The binder covers a patch of β-sheet, and the edge of a neighboring helix, on a SnoaL-like domain-containing protein from Bacilli. It is an 87-residue minibinder that meets this surface with its first and fifth helices. Nothing here has been assayed: all structures and effects on binding are computed predictions.

Target sequence: MNKLILDDYFARFDDARQGAAQKEALHELFSEELVFVLNGQEIKGKSNWRAFIDKVYQSNEQLVHMYNGWEQQEDGTYQTRWAICGKRFETGVYTEEGMDIARLDDQGKIVYLENVPDNTAFFS

Starting binder: SLMDEARLQLRELARVAGVDPDEVMAIVENNPDIPVEDVPGFKDSPEDVQNPIWLMFKRVFKVLREKGVSEQTLDTLRKLAEIFKGQ

Computed backbone of the complex, before any changes:
């Protein structure tokens, strides 16, 4: 059942700050053919995703996701609402909410991931 | 306030875990004597043992564990506690 990998995604994202082993555990969930969307821009490749995660933890001392559960849609994508609580080194504690849309490949890896924050200025 | 924000996040965590947020917070508020020594995964500094937000997180941990929430929920709680630590 492909949703088992998605059930690991947010926890492994949050754990990735702990060290190289935890980063690799997160990245194992993803296809080499990954396309992800931030600020409406498609970004291709698992190496760019690795760079994004590294940038997240350069500015965030810690963060944690909560989510209400991945639900599969008629088109085969999965969706969930999420909330994030984080602490930035420079500005302190913050919160945000949004939705993620994901698609899995035939191997059960994440091949598409779209992040849609409720506050569109969040990435500005 | 940081205390109010921490309460909001704890309520959201309870809700996501399928536990009534009002019940969890009322248990913690009505039972200030819940022991907070040796709560799994909480590393106390000397400052932490005097921090009311940190102590609230530890009590919520014990309430949620007694209610049978997942280990993933408890790990999320520990991460939230670290975010609010020292502020």
């Amino acid at each position: 059942m492909n949703k088992l990998i998605l059930d690991d995604y947010f926890a492994r994202f949050d754990d990735a700050r702990q060290g190289a082993a935890q980063k690799e555990a997160l990245h194992e969930l993803f296809s080499e053919e990954l396309v992800f969307v931030l600020n409406g821009q498609e970004i291709k490749g698992k190496s760019n995703w690795r760079a994004f995660i590294d940038k997240v933890y350069q500015s965030n001392e810690q963060l944690v996701h909560m989510y209400n559960g991945w639900e599969q849609q008629e088109d085969g994508t999965y969706q969930t609402r999420w909330a994030i609580c984080g602490k930035r080194f420079e500005t302190g504690v913050y919160t945000e909410e949004g939705m993620d849309i994901a698609r899995l490949d035939d191997q059960g890896k994440i091949v598409y991931l779209e992040n849609v924050p409720d506050n569109t200025a969040f990435f500005s | 306030s940081l205390m109010d924000e921490a309460r909001l996040q704890l309520r959201e965590l309870a809700r996501v875990a399928g536990v009534d947020p009002d019940e969890v917070m009322a248990i913690v508020e009505n039972n200030p004597d819940i022991p907070v020594e040796d709560v799994p995964g909480f590393k106390d500094s000397p400052e932490d043992v005097q921090n009311p937000i940190w102590l609230m997180f530890k009590r919520v941990f014990k309430v949620l564990r007694e209610k049978g929430v997942s280990e993933q929920t408890l790990d999320t709680l520990r991460k939230l506690a670290e975010i609010f630590k020292g502020q």

Each variant is made from the template, the best design so far, which at first is the starting binder.

## Tryptophan in place of Gln72

The binder's Gln72, in helix 5, only grazes the target's Asp7 and Ala11. It seems from the prediction that the tryptophan variant binds far less strongly than the template. No reliable pose emerges, perhaps because this edge of the interface cannot accommodate a bulky ring.

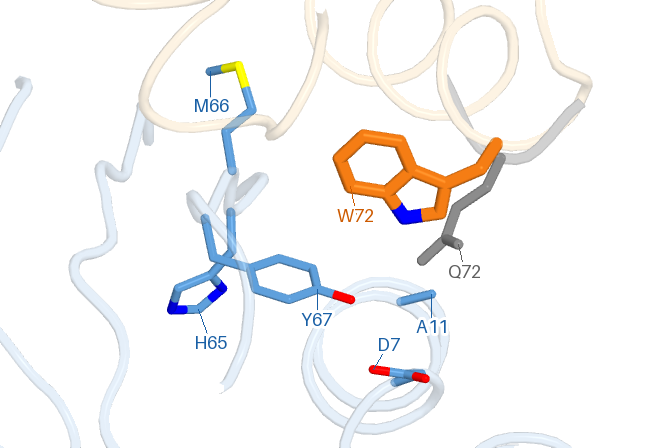
Tryptophan (orange) replaces the binder's Gln72 (gray), with target residues including Asp7 and Ala11 in blue. In every panel, a dashed line is a polar contact in that particular model; the text counts only contacts that most of the models share.

## Phenylalanine in place of Lys79

Lys79, in binder helix 5, rests against the target's Asp14 and Val64, forms a salt bridge with Asp15 and makes a backbone hydrogen bond to Gln62. The binder bearing phenylalanine is predicted to underperform the template by a wide margin. Its placement is uncertain, and an aromatic ring may suit these largely polar surroundings poorly.

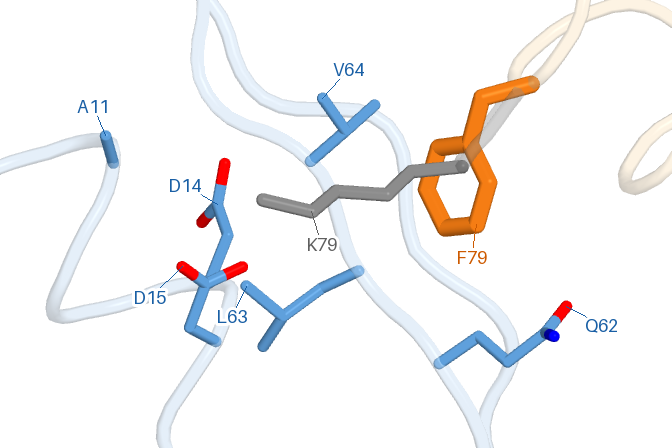
Phenylalanine replaces Lys79, shown with the target's Asp14, Asp15, Gln62 and Val64.

## Methionine in place of Lys79

Methionine offers a flexible, uncharged chain where lysine pairs with the target's Asp15. According to the structural model, the mutation greatly decreases binding. The complex has no dependable geometry, suggesting that a lysine-like shape is insufficient without a polar tip.

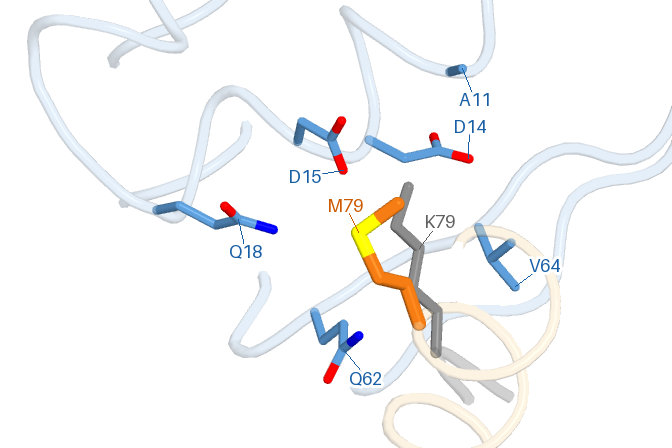
The variant with methionine for Lys79 is laid onto the template's pose, with the target's Asp14, Asp15 and Val64.

## Histidine in place of Lys79

Histidine brings a polar ring to the same site beside the target's Asp15 and Val64. This variant appears, in the model, to bind much less strongly than the template. It too cannot be placed with confidence, so polarity apparently does not make up for an ill-fitting ring.

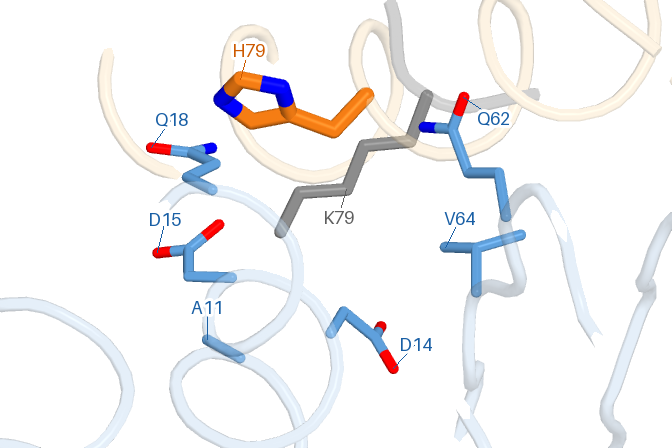
The variant with histidine for Lys79 is laid onto the template's pose, with the target's Asp15, Gln62 and Val64.

## Methionine in place of Leu13

Leu13, in binder helix 1, lies against the target's Met66. The binder bearing methionine falls far short of the template in predicted binding. No convincing pose is found. Both side chains are hydrophobic, so leucine's compact, branched shape may be what matters.

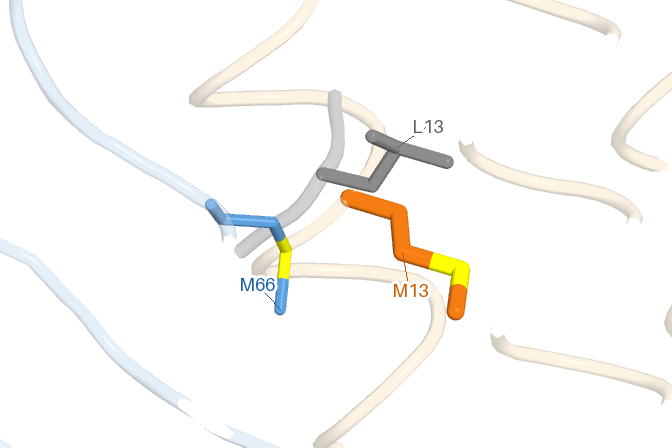
The variant with methionine for Leu13 is laid onto the template's pose, with the target's Met66.

## Arginine in place of Glu12

The binder's Glu12 also touches the target's Met66, and arginine reverses its charge. According to the structural model, this mutation increases binding. Arg12 keeps that contact, reaches the target's Ala83 and forms a salt bridge with its Glu97. The long chain probably covers nonpolar surface while delivering a positive charge to an acidic partner. This variant becomes the template.

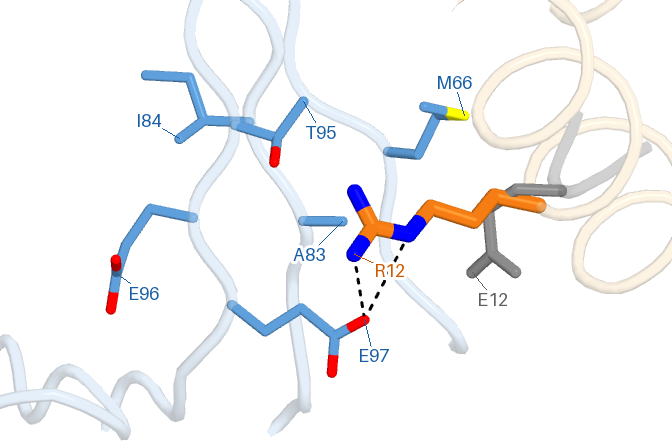
Arginine replaces Glu12, shown with the target's Met66, Ala83 and Glu97.

## Threonine in place of Ile83

Ile83, in binder helix 5, nestles among the target's Gln62, Leu63, Val64, Cys85, Gly86 and Val93. The modelled threonine variant seems to bind far less strongly than the template. The binder shifts, and Thr83 makes no lasting contact. A smaller, more polar side chain probably cannot fill this largely nonpolar site.

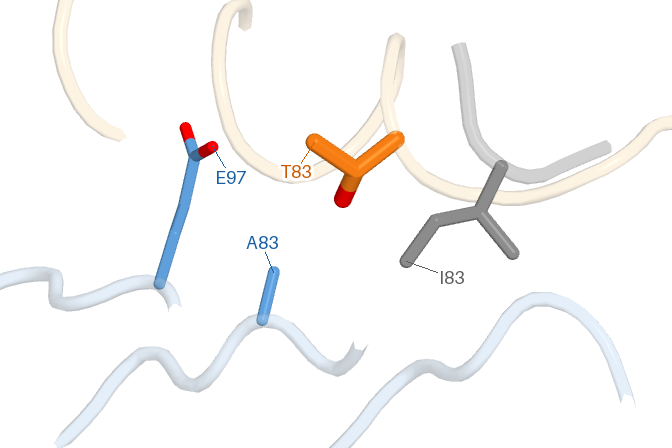
Threonine replaces Ile83, with the template laid onto the new pose and the target's Ala83 and Glu97 drawn.

## Phenylalanine in place of Gln9

Gln9, in binder helix 1, leans on the target's Cys85. The binder bearing phenylalanine is computed to perform far below the template. The ring touches the target's Cys85 and Thr95, but binder Arg12 leaves Met66 and Ala83 for Glu96 and the backbone of Thr95. Binder Lys79 also loses its salt bridge. The ring may be making room for itself at the expense of the surrounding fit.

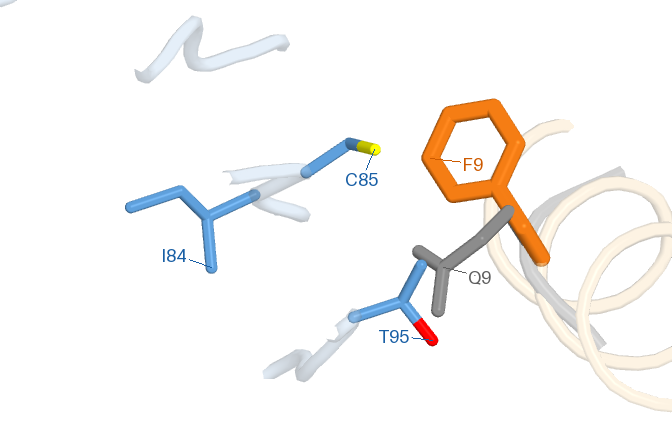
Phenylalanine replaces Gln9, with the template laid onto the new pose and the target's Ile84, Cys85 and Thr95 drawn.

## Arginine in place of Glu5

Glu5, in binder helix 1, just brushes the target's Val93. In the structural model, arginine here decreases binding. Arg5 does gain a hydrogen bond to the backbone of Val93, but that may not repay the cost of confining a long, charged side chain.

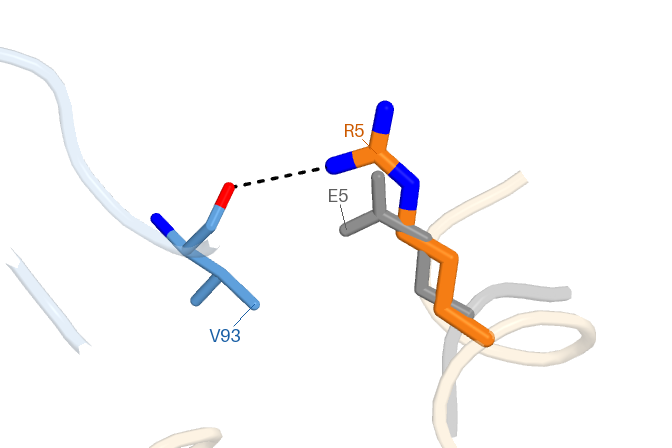
Arginine replaces Glu5, shown with the target's Val93.

## Tryptophan in place of Ile83

Tryptophan enlarges the binder side chain seated among the target's Val64, Cys85 and Val93. The prediction suggests that this variant binds much less strongly than the template. It yields no trustworthy pose. Together with the threonine result, this implies a site selective for size as well as hydrophobicity.

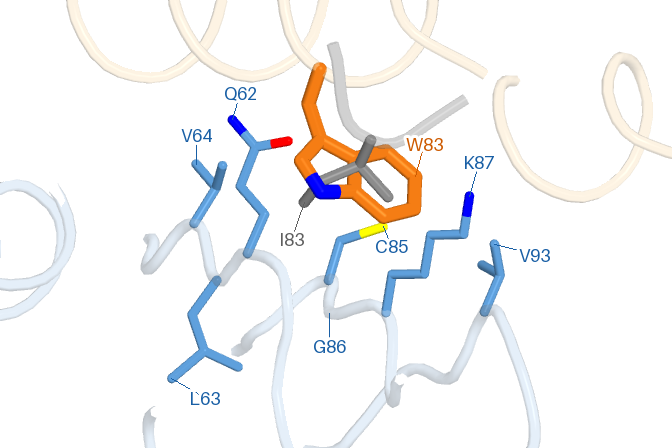
Tryptophan replaces Ile83, shown with the target's Val64, Cys85, Gly86 and Val93.

## Glutamate in place of Lys79

In the current template, Lys79 pairs with the target's Asp15 and touches Val64. The binder bearing glutamate is expected to perform like the template, and the mutation is not kept. Glu79 still touches Val64 but puts a like charge near Asp15, while binder Val16 loses the target's Tyr67. The salt bridge thus looks dispensable, at least with Arg12 present.

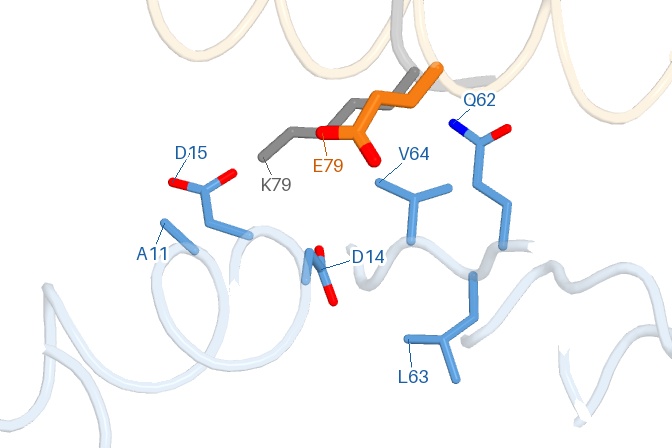
Glutamate replaces Lys79, shown with the target's Asp15 and Val64.

## Tyrosine in place of Leu13

Tyrosine introduces a ring where leucine meets the target's Met66. According to the model, it sharply decreases binding. Tyr13 still touches Met66, but the binder's Leu80 loses that residue and its Leu2 loses the target's Val93. The extra bulk may keep neighboring side chains from seating.

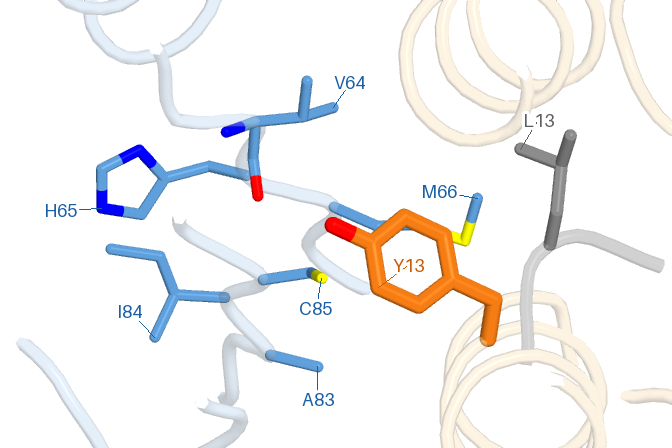
Tyrosine replaces Leu13, shown with the target's Val64, Met66 and Cys85.

## Aspartate in place of Glu5

Aspartate shortens the acidic side chain that skims the target's Val93. It seems from the computation that this variant binds more strongly than the template, which it now replaces. Asp5 has no persistent target contact, and binder Ile83 loses the target's Val64, so the contacts do not explain the gain.

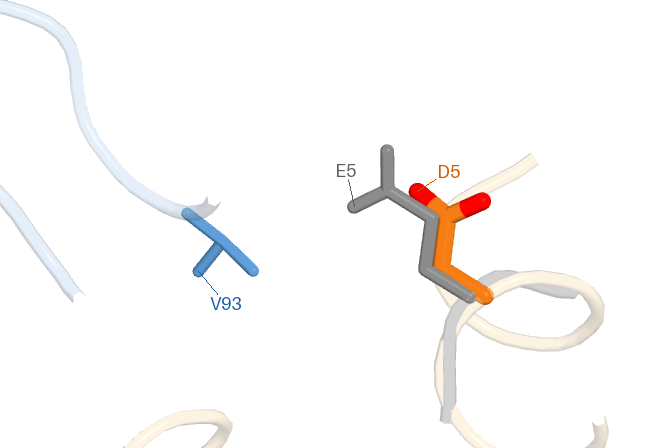
Aspartate replaces Glu5, shown with the target's Val93.

## Valine in place of Asp5

Valine puts a small hydrophobic group where Asp5 has no steady partner. The binder bearing it is predicted to outperform the template, and is carried forward. Val5 rests on the target's Thr95 and binder Ile83 regains Val64, although the binder's Val16 and Thr76 lose the target's Met66 and Val64, respectively. A short side chain appears to suit this position, and a nonpolar one can add packing.

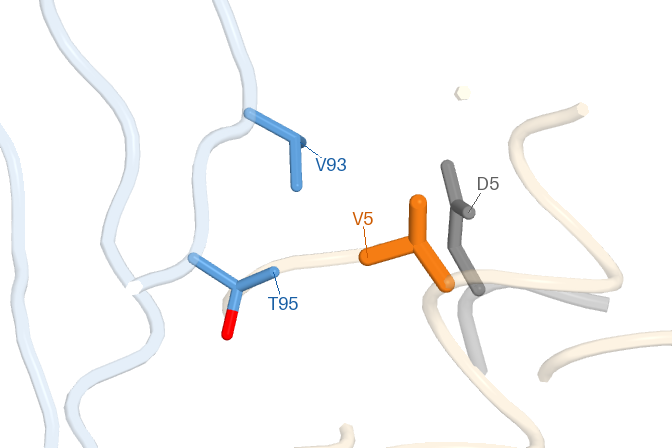
Valine replaces Asp5, shown with the target's Val93 and Thr95.

## Asparagine in place of Arg12

Binder Arg12 now spans the target's Met66, Ala83 and Glu97 and hydrogen-bonds to Thr95. The structural model indicates that asparagine decreases binding. Asn12 retains only Met66, and the binder's Val5 and Gln9 lose their packing and hydrogen bond, respectively, with Thr95. Asparagine probably lacks the reach and charge to sustain this network.

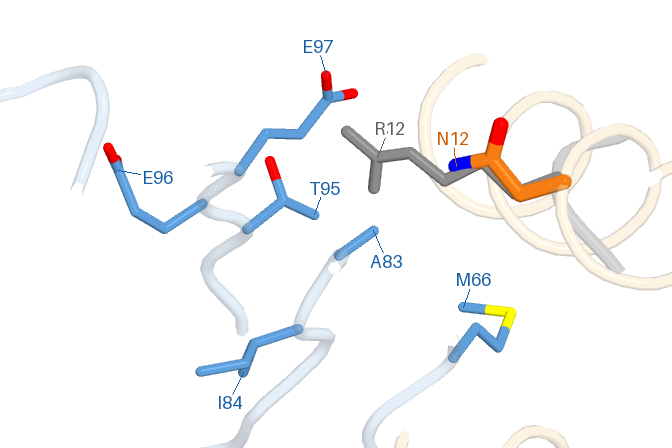
Asparagine replaces Arg12, shown with the target's Met66, Ala83, Thr95 and Glu97.

## Asparagine in place of Lys79

Here Lys79 has its salt bridge to the target's Asp15 and its backbone hydrogen bond to Gln62. As modelled, the asparagine variant seems to bind about as strongly as the template, which stays unchanged. Asn79 makes only glancing contact with the target's Gln62 and Val64, again suggesting that lysine's polar bonds contribute little.

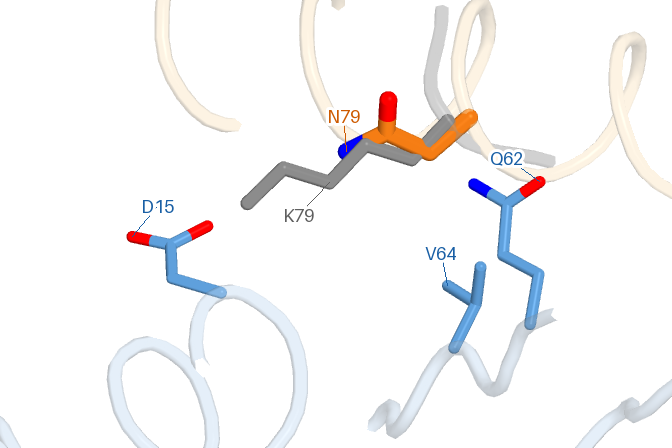
Asparagine replaces Lys79, shown with the target's Asp15, Gln62 and Val64.

## What the target favors

The best design carries valine in place of Glu5 and arginine in place of Glu12. It is predicted to bind far better than the starting binder, with a confidently modelled interface.

Final binder: SLMDVARLQLRRLARVAGVDPDEVMAIVENNPDIPVEDVPGFKDSPEDVQNPIWLMFKRVFKVLREKGVSEQTLDTLRKLAEIFKGQ

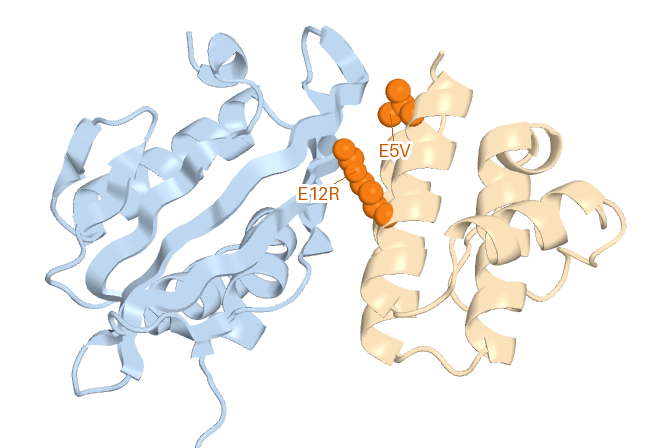
The final complex has the target in pale blue, the binder in pale orange, and the changed side chains, Val5 and Arg12, as orange spheres.

The predictions favor a closely fitted hydrophobic center. The binder's Leu80, Ile83 and Phe84 cover the sheet around the target's Val64, Cys85 and Val93, while its Leu13 and Val16 meet Met66 and Tyr67. Positions 13 and 83 do best with medium-sized, branched, nonpolar side chains. Beside this center, position 12 favors a long, positive side chain that reaches the target's Glu97. Position 5 favors a short, preferably nonpolar one against the target's Thr95, to which binder Gln9 also hydrogen-bonds.

Binder position 79 accepts lysine, glutamate or asparagine, all polar and without rings, whereas phenylalanine, methionine and histidine fare poorly, though these three are tried only on the starting binder. The predictions also disfavor threonine at 83, methionine at 13, asparagine at 12 and arginine at 5. Most consistently, they argue against added bulk from aromatic rings, which greatly weaken modelled binding at positions 9, 13, 72, 79 and 83.